Researcher: The target is a putative restriction endonuclease from Streptomyces, possibly just one domain: MLLVVEIVSKSNPKNDLVTKLDDYPRMGVPLYVVVDPRNGSIAVHSEPKDGPDGLRYRCSVPYGFGDVVPAGRWTFDTSALVRYR

The starting binder is a nanobody: EVQLVESGGGLVRAGGSLRLSCAASLRGVPIDSLAFGWFRQDPGKEREFVAAIIWSVGLKSYPDSVKGRFTISKDNARNAVYLQMNNLKPEDTAVYYCAVAELNGYFFGEFEYWGQGTQVTVSS

How does it sit?

Modeller: Its CDR2 and nearby framework pair backbone to backbone with target Arg73, Thr75 and Asp77, and cover hydrophobic target residues including Ile7, Phe76 and Leu81. CDR3 lies along the target from Leu2 to Ile7. Numbering is sequential along each chain, not an antibody scheme. All structures and outcomes here are computed predictions, plausible but untested by experiment.

Researcher: The first candidate has Leu59Tyr, Lys60Arg and Phe107Thr. Binder Leu59 rests against target Phe76, Thr78 and Leu81, Lys60 shares a backbone hydrogen bond with target Asp77, and Phe107 touches target Leu2 and Val4. What happens?

Modeller: Predicted binding is greatly reduced, with no reliable pose. Disturbing two hydrophobic contacts may be responsible, but the replacements cannot be separated.

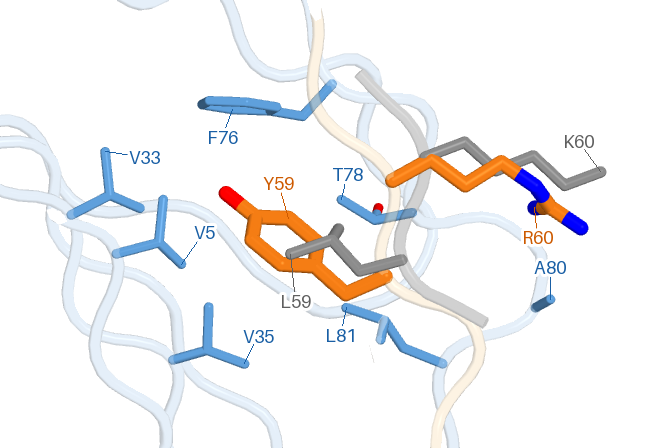
Leu59Tyr and Lys60Arg near target Phe76, Thr78 and Leu81, with old side chains gray, new ones orange and target residues blue. These views use one predicted model apiece and draw its polar contacts as dashes; some don't hold up in repeat predictions, and the text doesn't count them.

Researcher: What about Lys60Thr, Asn104Gly and Tyr106Phe? Lys60 pairs with target Asp77, Asn104 has no stable contact, and Tyr106 lies against target Val5, Glu6 and Ile7.

Modeller: Predicted affinity falls. The placement is uncertain, so I cannot say whether losing tyrosine's hydroxyl or loosening the loop with glycine matters.

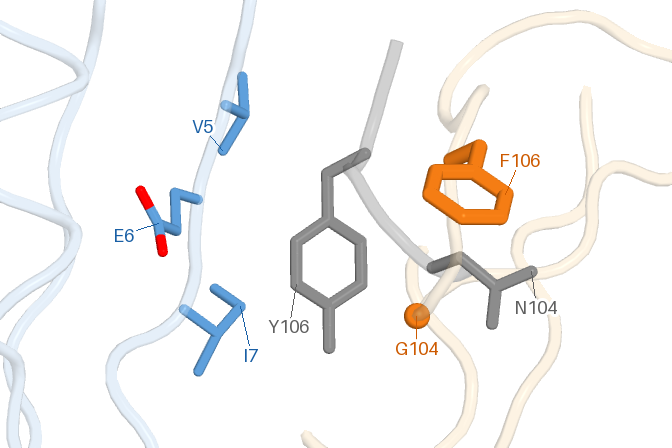
Tyr106Phe and Asn104Gly on the earlier pose, with target Val5, Glu6 and Ile7.

Researcher: And Leu59Gly, Lys60Arg and Gly105Ile? The first two positions sit along target Phe76 to Leu81, while Gly105 grazes target Val4 and Val5.

Modeller: This candidate is inferior by the score and has no dependable pose. Glycine removes the leucine side chain, possibly leaving hydrophobic surface uncovered.

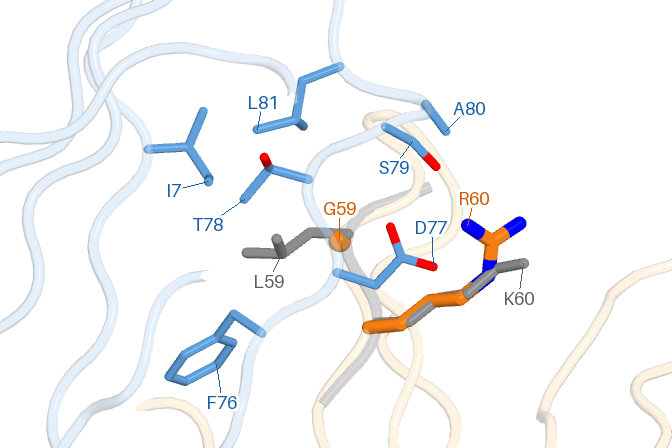
Leu59Gly and Lys60Arg on the earlier pose, with target Phe76, Asp77 and Leu81.

Researcher: Next are Val57Ile, Ser61Glu and Phe107Leu. Val57 touches target Ile7 and Leu81, Ser61 meets target Phe76, and Phe107 covers target Leu2 and Val4.

Modeller: They are predicted to weaken binding sharply, leaving the docking unresolved. A charged glutamate beside target Phe76 could be costly, though it is not tested alone.

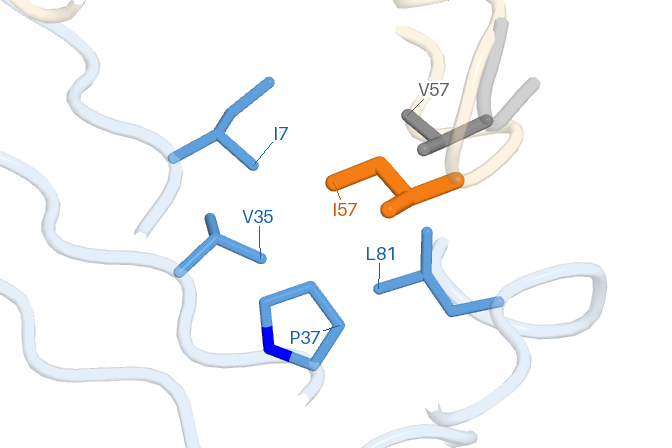
Val57Ile with target Ile7, Val35, Pro37 and Leu81.

Researcher: What does Leu59Val do alone, at the contact with target Phe76, Thr78 and Leu81?

Modeller: Predicted binding is reduced, and no clear pose emerges. Valine is hydrophobic but shorter, which suggests the patch needs leucine's reach and shape.

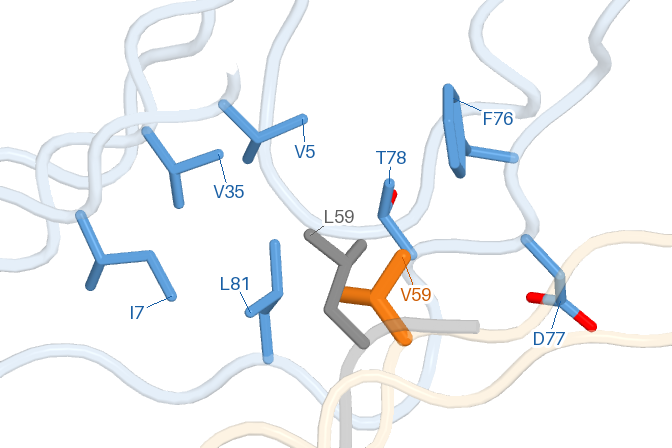
Leu59Val with target Phe76, Thr78 and Leu81.

Researcher: How about Gly105Ile, Tyr106Met and Phe108Asp? Gly105 skims target Val4 and Val5, Tyr106 covers target Val5 to Ile7, and Phe108 contacts target Leu3 and Phe76.

Modeller: Predicted affinity falls, so the start remains the working design. The geometry is unreliable, but a charge in place of a ring at a hydrophobic contact is a plausible penalty.

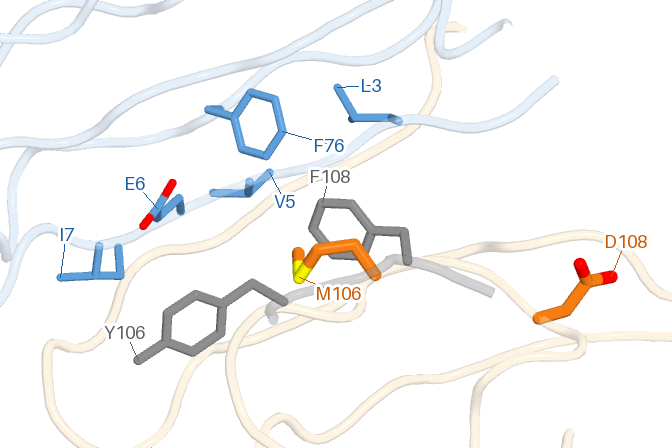
Tyr106Met and Phe108Asp on the earlier pose, with target Leu3, Val5, Ile7 and Phe76.

Researcher: Then Val29Ile in CDR1 and Leu103Phe in CDR3, where neither old residue touches the target consistently?

Modeller: Predicted affinity rises greatly, and this becomes the working design. Phe103 reaches target Ile7, Ile29 makes no stable contact, and binder Phe108 leaves target Leu3. The larger ring probably adds hydrophobic coverage, although Ile29 could contribute indirectly.

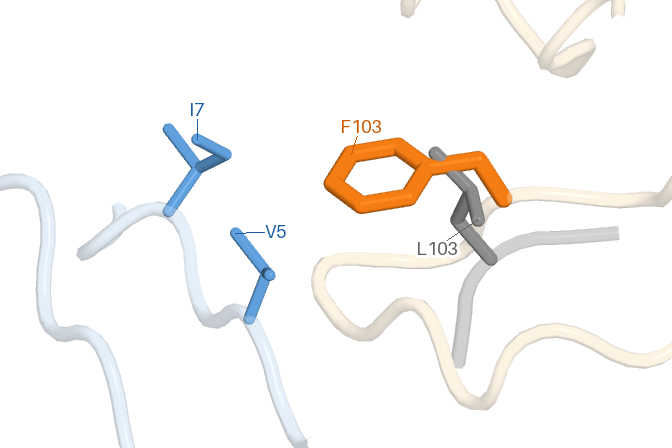
Leu103Phe with target Val5 and Ile7.

Researcher: From there, what of Leu59Tyr and Ser61Thr? Both old residues touch target Phe76, and Leu59 also meets target Thr78 and Leu81.

Modeller: The candidate is far inferior by the score, without a trustworthy pose. Both candidates carrying Tyr59 fare very poorly, suggesting its bulky, polar-tipped ring fits badly, though neither isolates it.

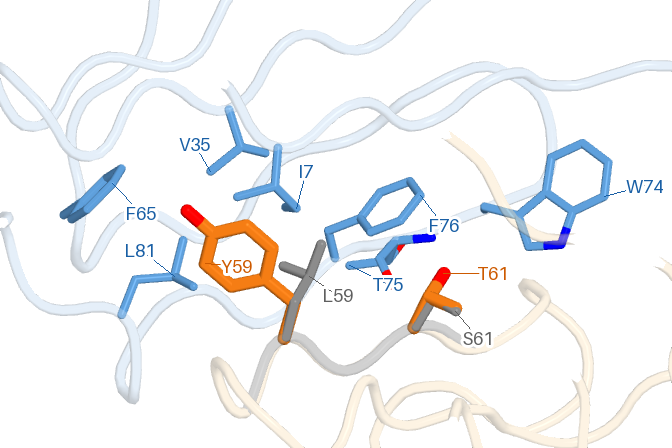
Leu59Tyr and Ser61Thr on the earlier pose, with target Trp74, Thr75, Phe76 and Leu81.

Researcher: And Ala35Val, at a binder CDR1 position without a lasting target contact?

Modeller: Predicted binding is improved, and the replacement joins the working design. Valine has no lasting contact either, so contacts do not explain the gain. It might support the binding loops from within.

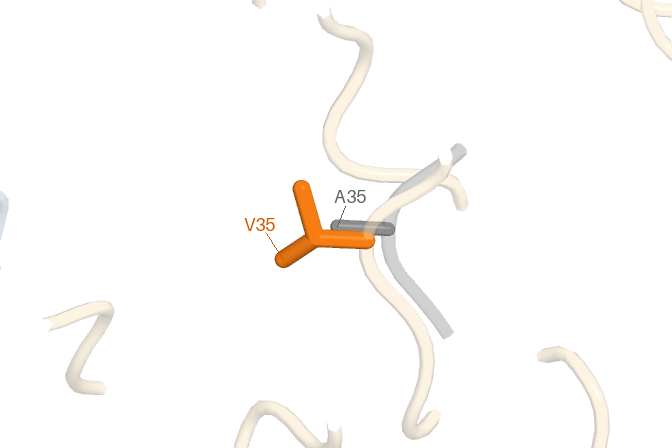
Ala35Val, with no target residue near enough to draw.

Researcher: What about Tyr106Gly? In the working design, Tyr106 now rests against target Glu6 and Lys20 and hydrogen-bonds to both.

Modeller: It is predicted to weaken binding. Gly106 only brushes target Val4 and Val5, and binder Gly105 loses its backbone bond to target Ile7. Tyrosine probably steadies the loop as well as supplying contacts.

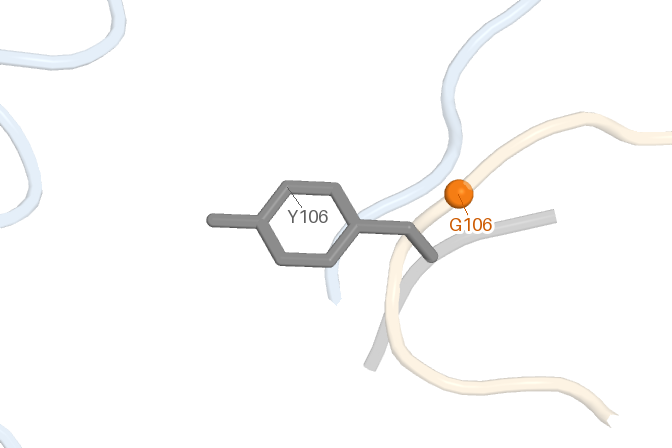
Tyr106Gly, with the old binder laid onto the new pose and no target residue near enough to draw.

Researcher: Consider Val57Ile with Glu110Asp. Val57 touches target Ile7 and Leu81, while Glu110 has no regular target partner.

Modeller: Predicted affinity falls. Ile57 keeps the same partners and Asp110 gains none. However, binder Asp64 loses its backbone bond to target Arg73, and Tyr106 loses its hydrogen bonds to target Glu6 and Lys20, suggesting a shifted fit.

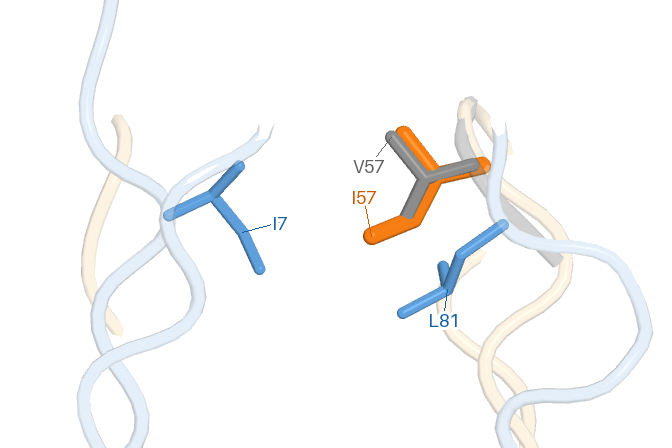
Val57Ile with target Ile7 and Leu81.

Researcher: And Val57Ile alone, against those same two target residues?

Modeller: It is inferior by the score. Isoleucine still touches target Ile7 and Leu81, so the contacts offer no explanation. Perhaps the site has little room for an extra carbon.

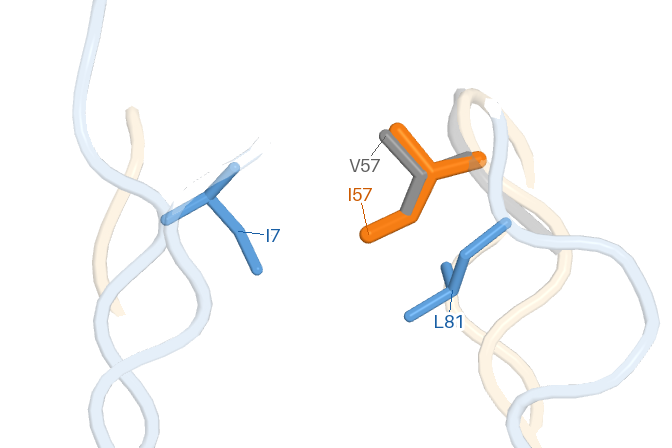
Val57Ile beside target Ile7 and Leu81.

Researcher: What if Val57Ile, Phe107Leu and Glu110Asp come together? Val57 and Glu110 start as before, and Phe107 now shares a backbone bond with target Val5.

Modeller: Predicted binding is reduced. Ile57 keeps its partners, Asp110 has none, Leu107 meets target Val5 and Phe76, and Phe108 gains target Trp74. Binder Gly105 switches its backbone bond from target Ile7 to Val5, and Tyr106 leaves target Glu6. Ile57 is a suspect, being unfavorable alone.

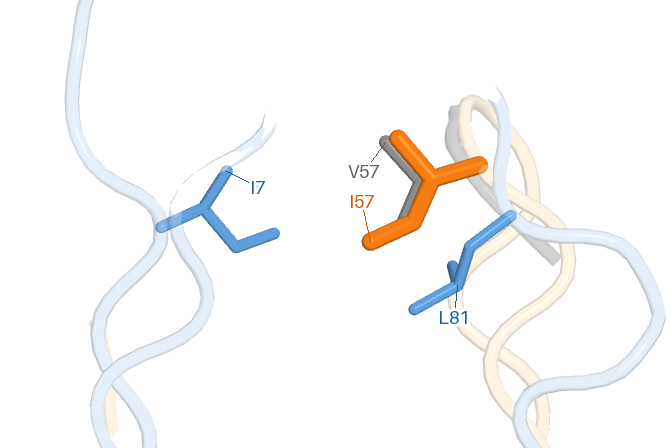
Val57Ile shown against target Ile7 and Leu81.

Researcher: And Phe107Leu, Glu110Asp and Phe111Tyr? Phe107 has that bond to target Val5, while the other two lack stable contacts.

Modeller: This candidate is superior by the score and becomes the working design. Leu107 rests on target Phe76, while Asp110 and Tyr111 have no consistent partners. Binder Phe103 and the Gly105 backbone bond both move from target Ile7 to Val5. Ser61 gains a hydrogen bond to the backbone of target Thr75, and Tyr106 loses its bond to target Glu6. CDR3 seems to settle into a better fit, but no single replacement can take the credit.

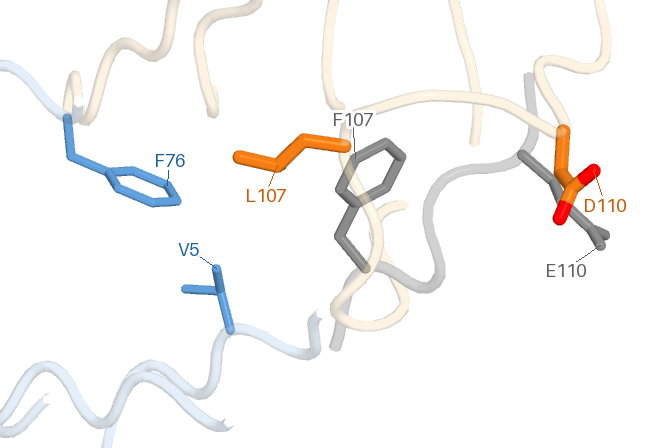
Phe107Leu and Glu110Asp near target Val5 and Phe76, with the old binder laid onto the new pose.

Researcher: What about Lys60Glu and Ser61Gly? Lys60 touches target Asp77 and pairs with its backbone, while Ser61 bonds to target Thr75 and touches target Phe76.

Modeller: Predicted binding is essentially unchanged, so the working design stays. Glu60 keeps both contacts despite the like charge on target Asp77, and Gly61 hardly reaches target Thr75 and Phe76. Backbone pairing may matter more here than these side chains.

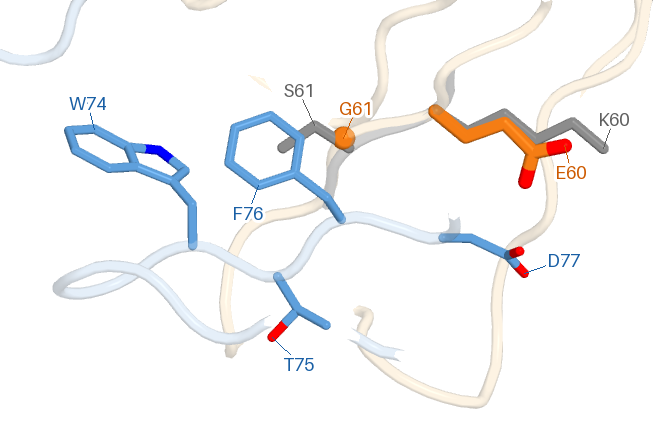
Lys60Glu and Ser61Gly with target Trp74, Thr75, Phe76 and Asp77.

Researcher: Take Val57Ile, Tyr106Ser and Asp110Arg. Val57 meets target Ile7 and Leu81, Tyr106 now lies on target Met1, and Asp110 has no firm contact.

Modeller: Predicted affinity falls. Ile57 keeps its partners, Ser106 only grazes target Met1 and Leu3, and Arg110 finds no steady partner. Binder Ser61 loses its bond to target Thr75, and Phe108 leaves target Phe76. Both the larger residue at 57 and the missing ring at 106 probably contribute.

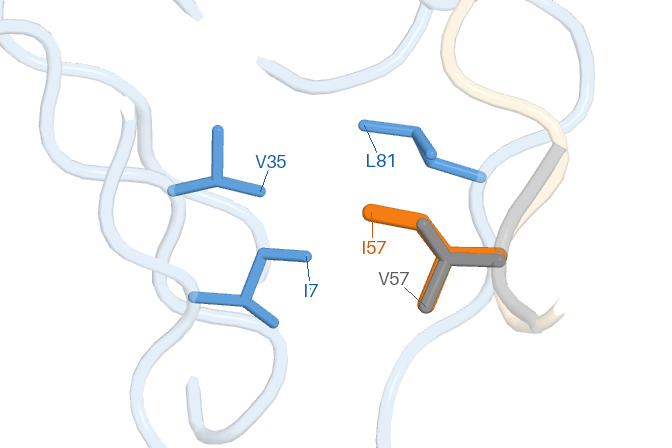
Val57Ile with target Ile7, Val35 and Leu81.

Researcher: And Ile54Trp, Ser61Pro and Gly105Ala? Ile54 lightly touches target Val5 and Ile7, Ser61 engages target Thr75 and Phe76, and Gly105 pairs with the backbone of target Val5.

Modeller: Together they are predicted to weaken binding. Trp54 presses against target Val5 and Ile7, and binder Lys67 gains a hydrogen bond to target Thr75. Pro61 still touches target Phe76, but the hydrogen bonds at binder positions 61 and 105 disappear. Binder Leu59, Lys60 and Phe103 also lose packing with target Thr78, Asp77 and Val5, respectively. Those losses apparently outweigh the gains.

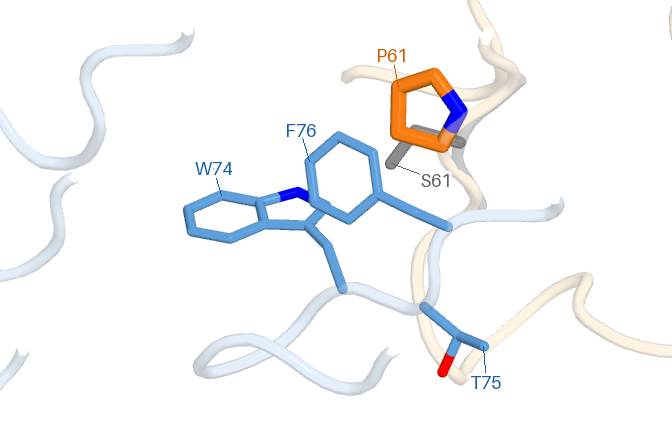
Ser61Pro with target Trp74, Thr75 and Phe76.

Researcher: Which design is best overall?

Modeller: The one carrying Val29Ile, Ala35Val, Leu103Phe, Phe107Leu, Glu110Asp and Phe111Tyr. It is far superior to the start by the score, and its interface is confidently predicted. Its sequence is: EVQLVESGGGLVRAGGSLRLSCAASLRGIPIDSLVFGWFRQDPGKEREFVAAIIWSVGLKSYPDSVKGRFTISKDNARNAVYLQMNNLKPEDTAVYYCAVAEFNGYLFGDYEYWGQGTQVTVSS

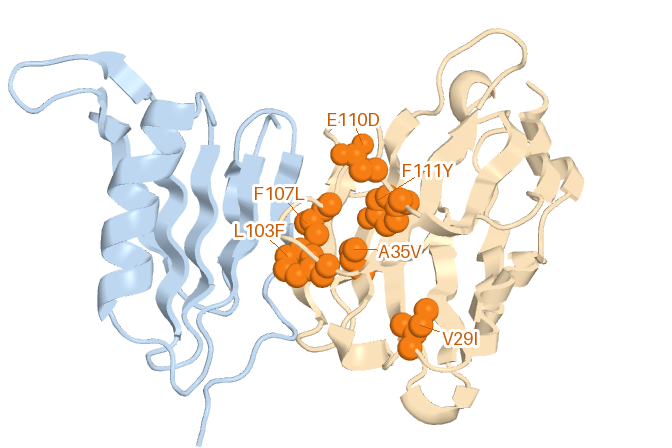
The final complex, with the target pale blue, the binder pale orange and side chains that differ from the start as orange spheres.

Researcher: What does this target want from a binder?

Modeller: The predictions favor backbone pairing along two target segments, with closely fitted hydrophobic side chains alongside. Binder Lys60, Tyr62 and Asp64 pair with target Asp77, Thr75 and Arg73, while binder Gly105 pairs with target Val5.

In CDR2, they favor compact valine at 57 against target Ile7 and Leu81, and leucine at 59 across target Phe76, Thr78 and Leu81. Small, polar serine suits position 61, though glycine is tolerated together with Glu60. In CDR3, they favor rings at 103, 106 and 108 and leucine at 107, together covering target Met1, Leu3, Val5, Trp74 and Phe76. Positions outside the interface can also help, as binder Val35 shows.

The clearest things to avoid are isoleucine at 57, valine at 59 and glycine at 106, each predicted to weaken binding alone. Tyrosine or glycine at 59, glutamate or proline at 61, and aspartate at 108 also look unfavorable, but that evidence comes only from combined replacements.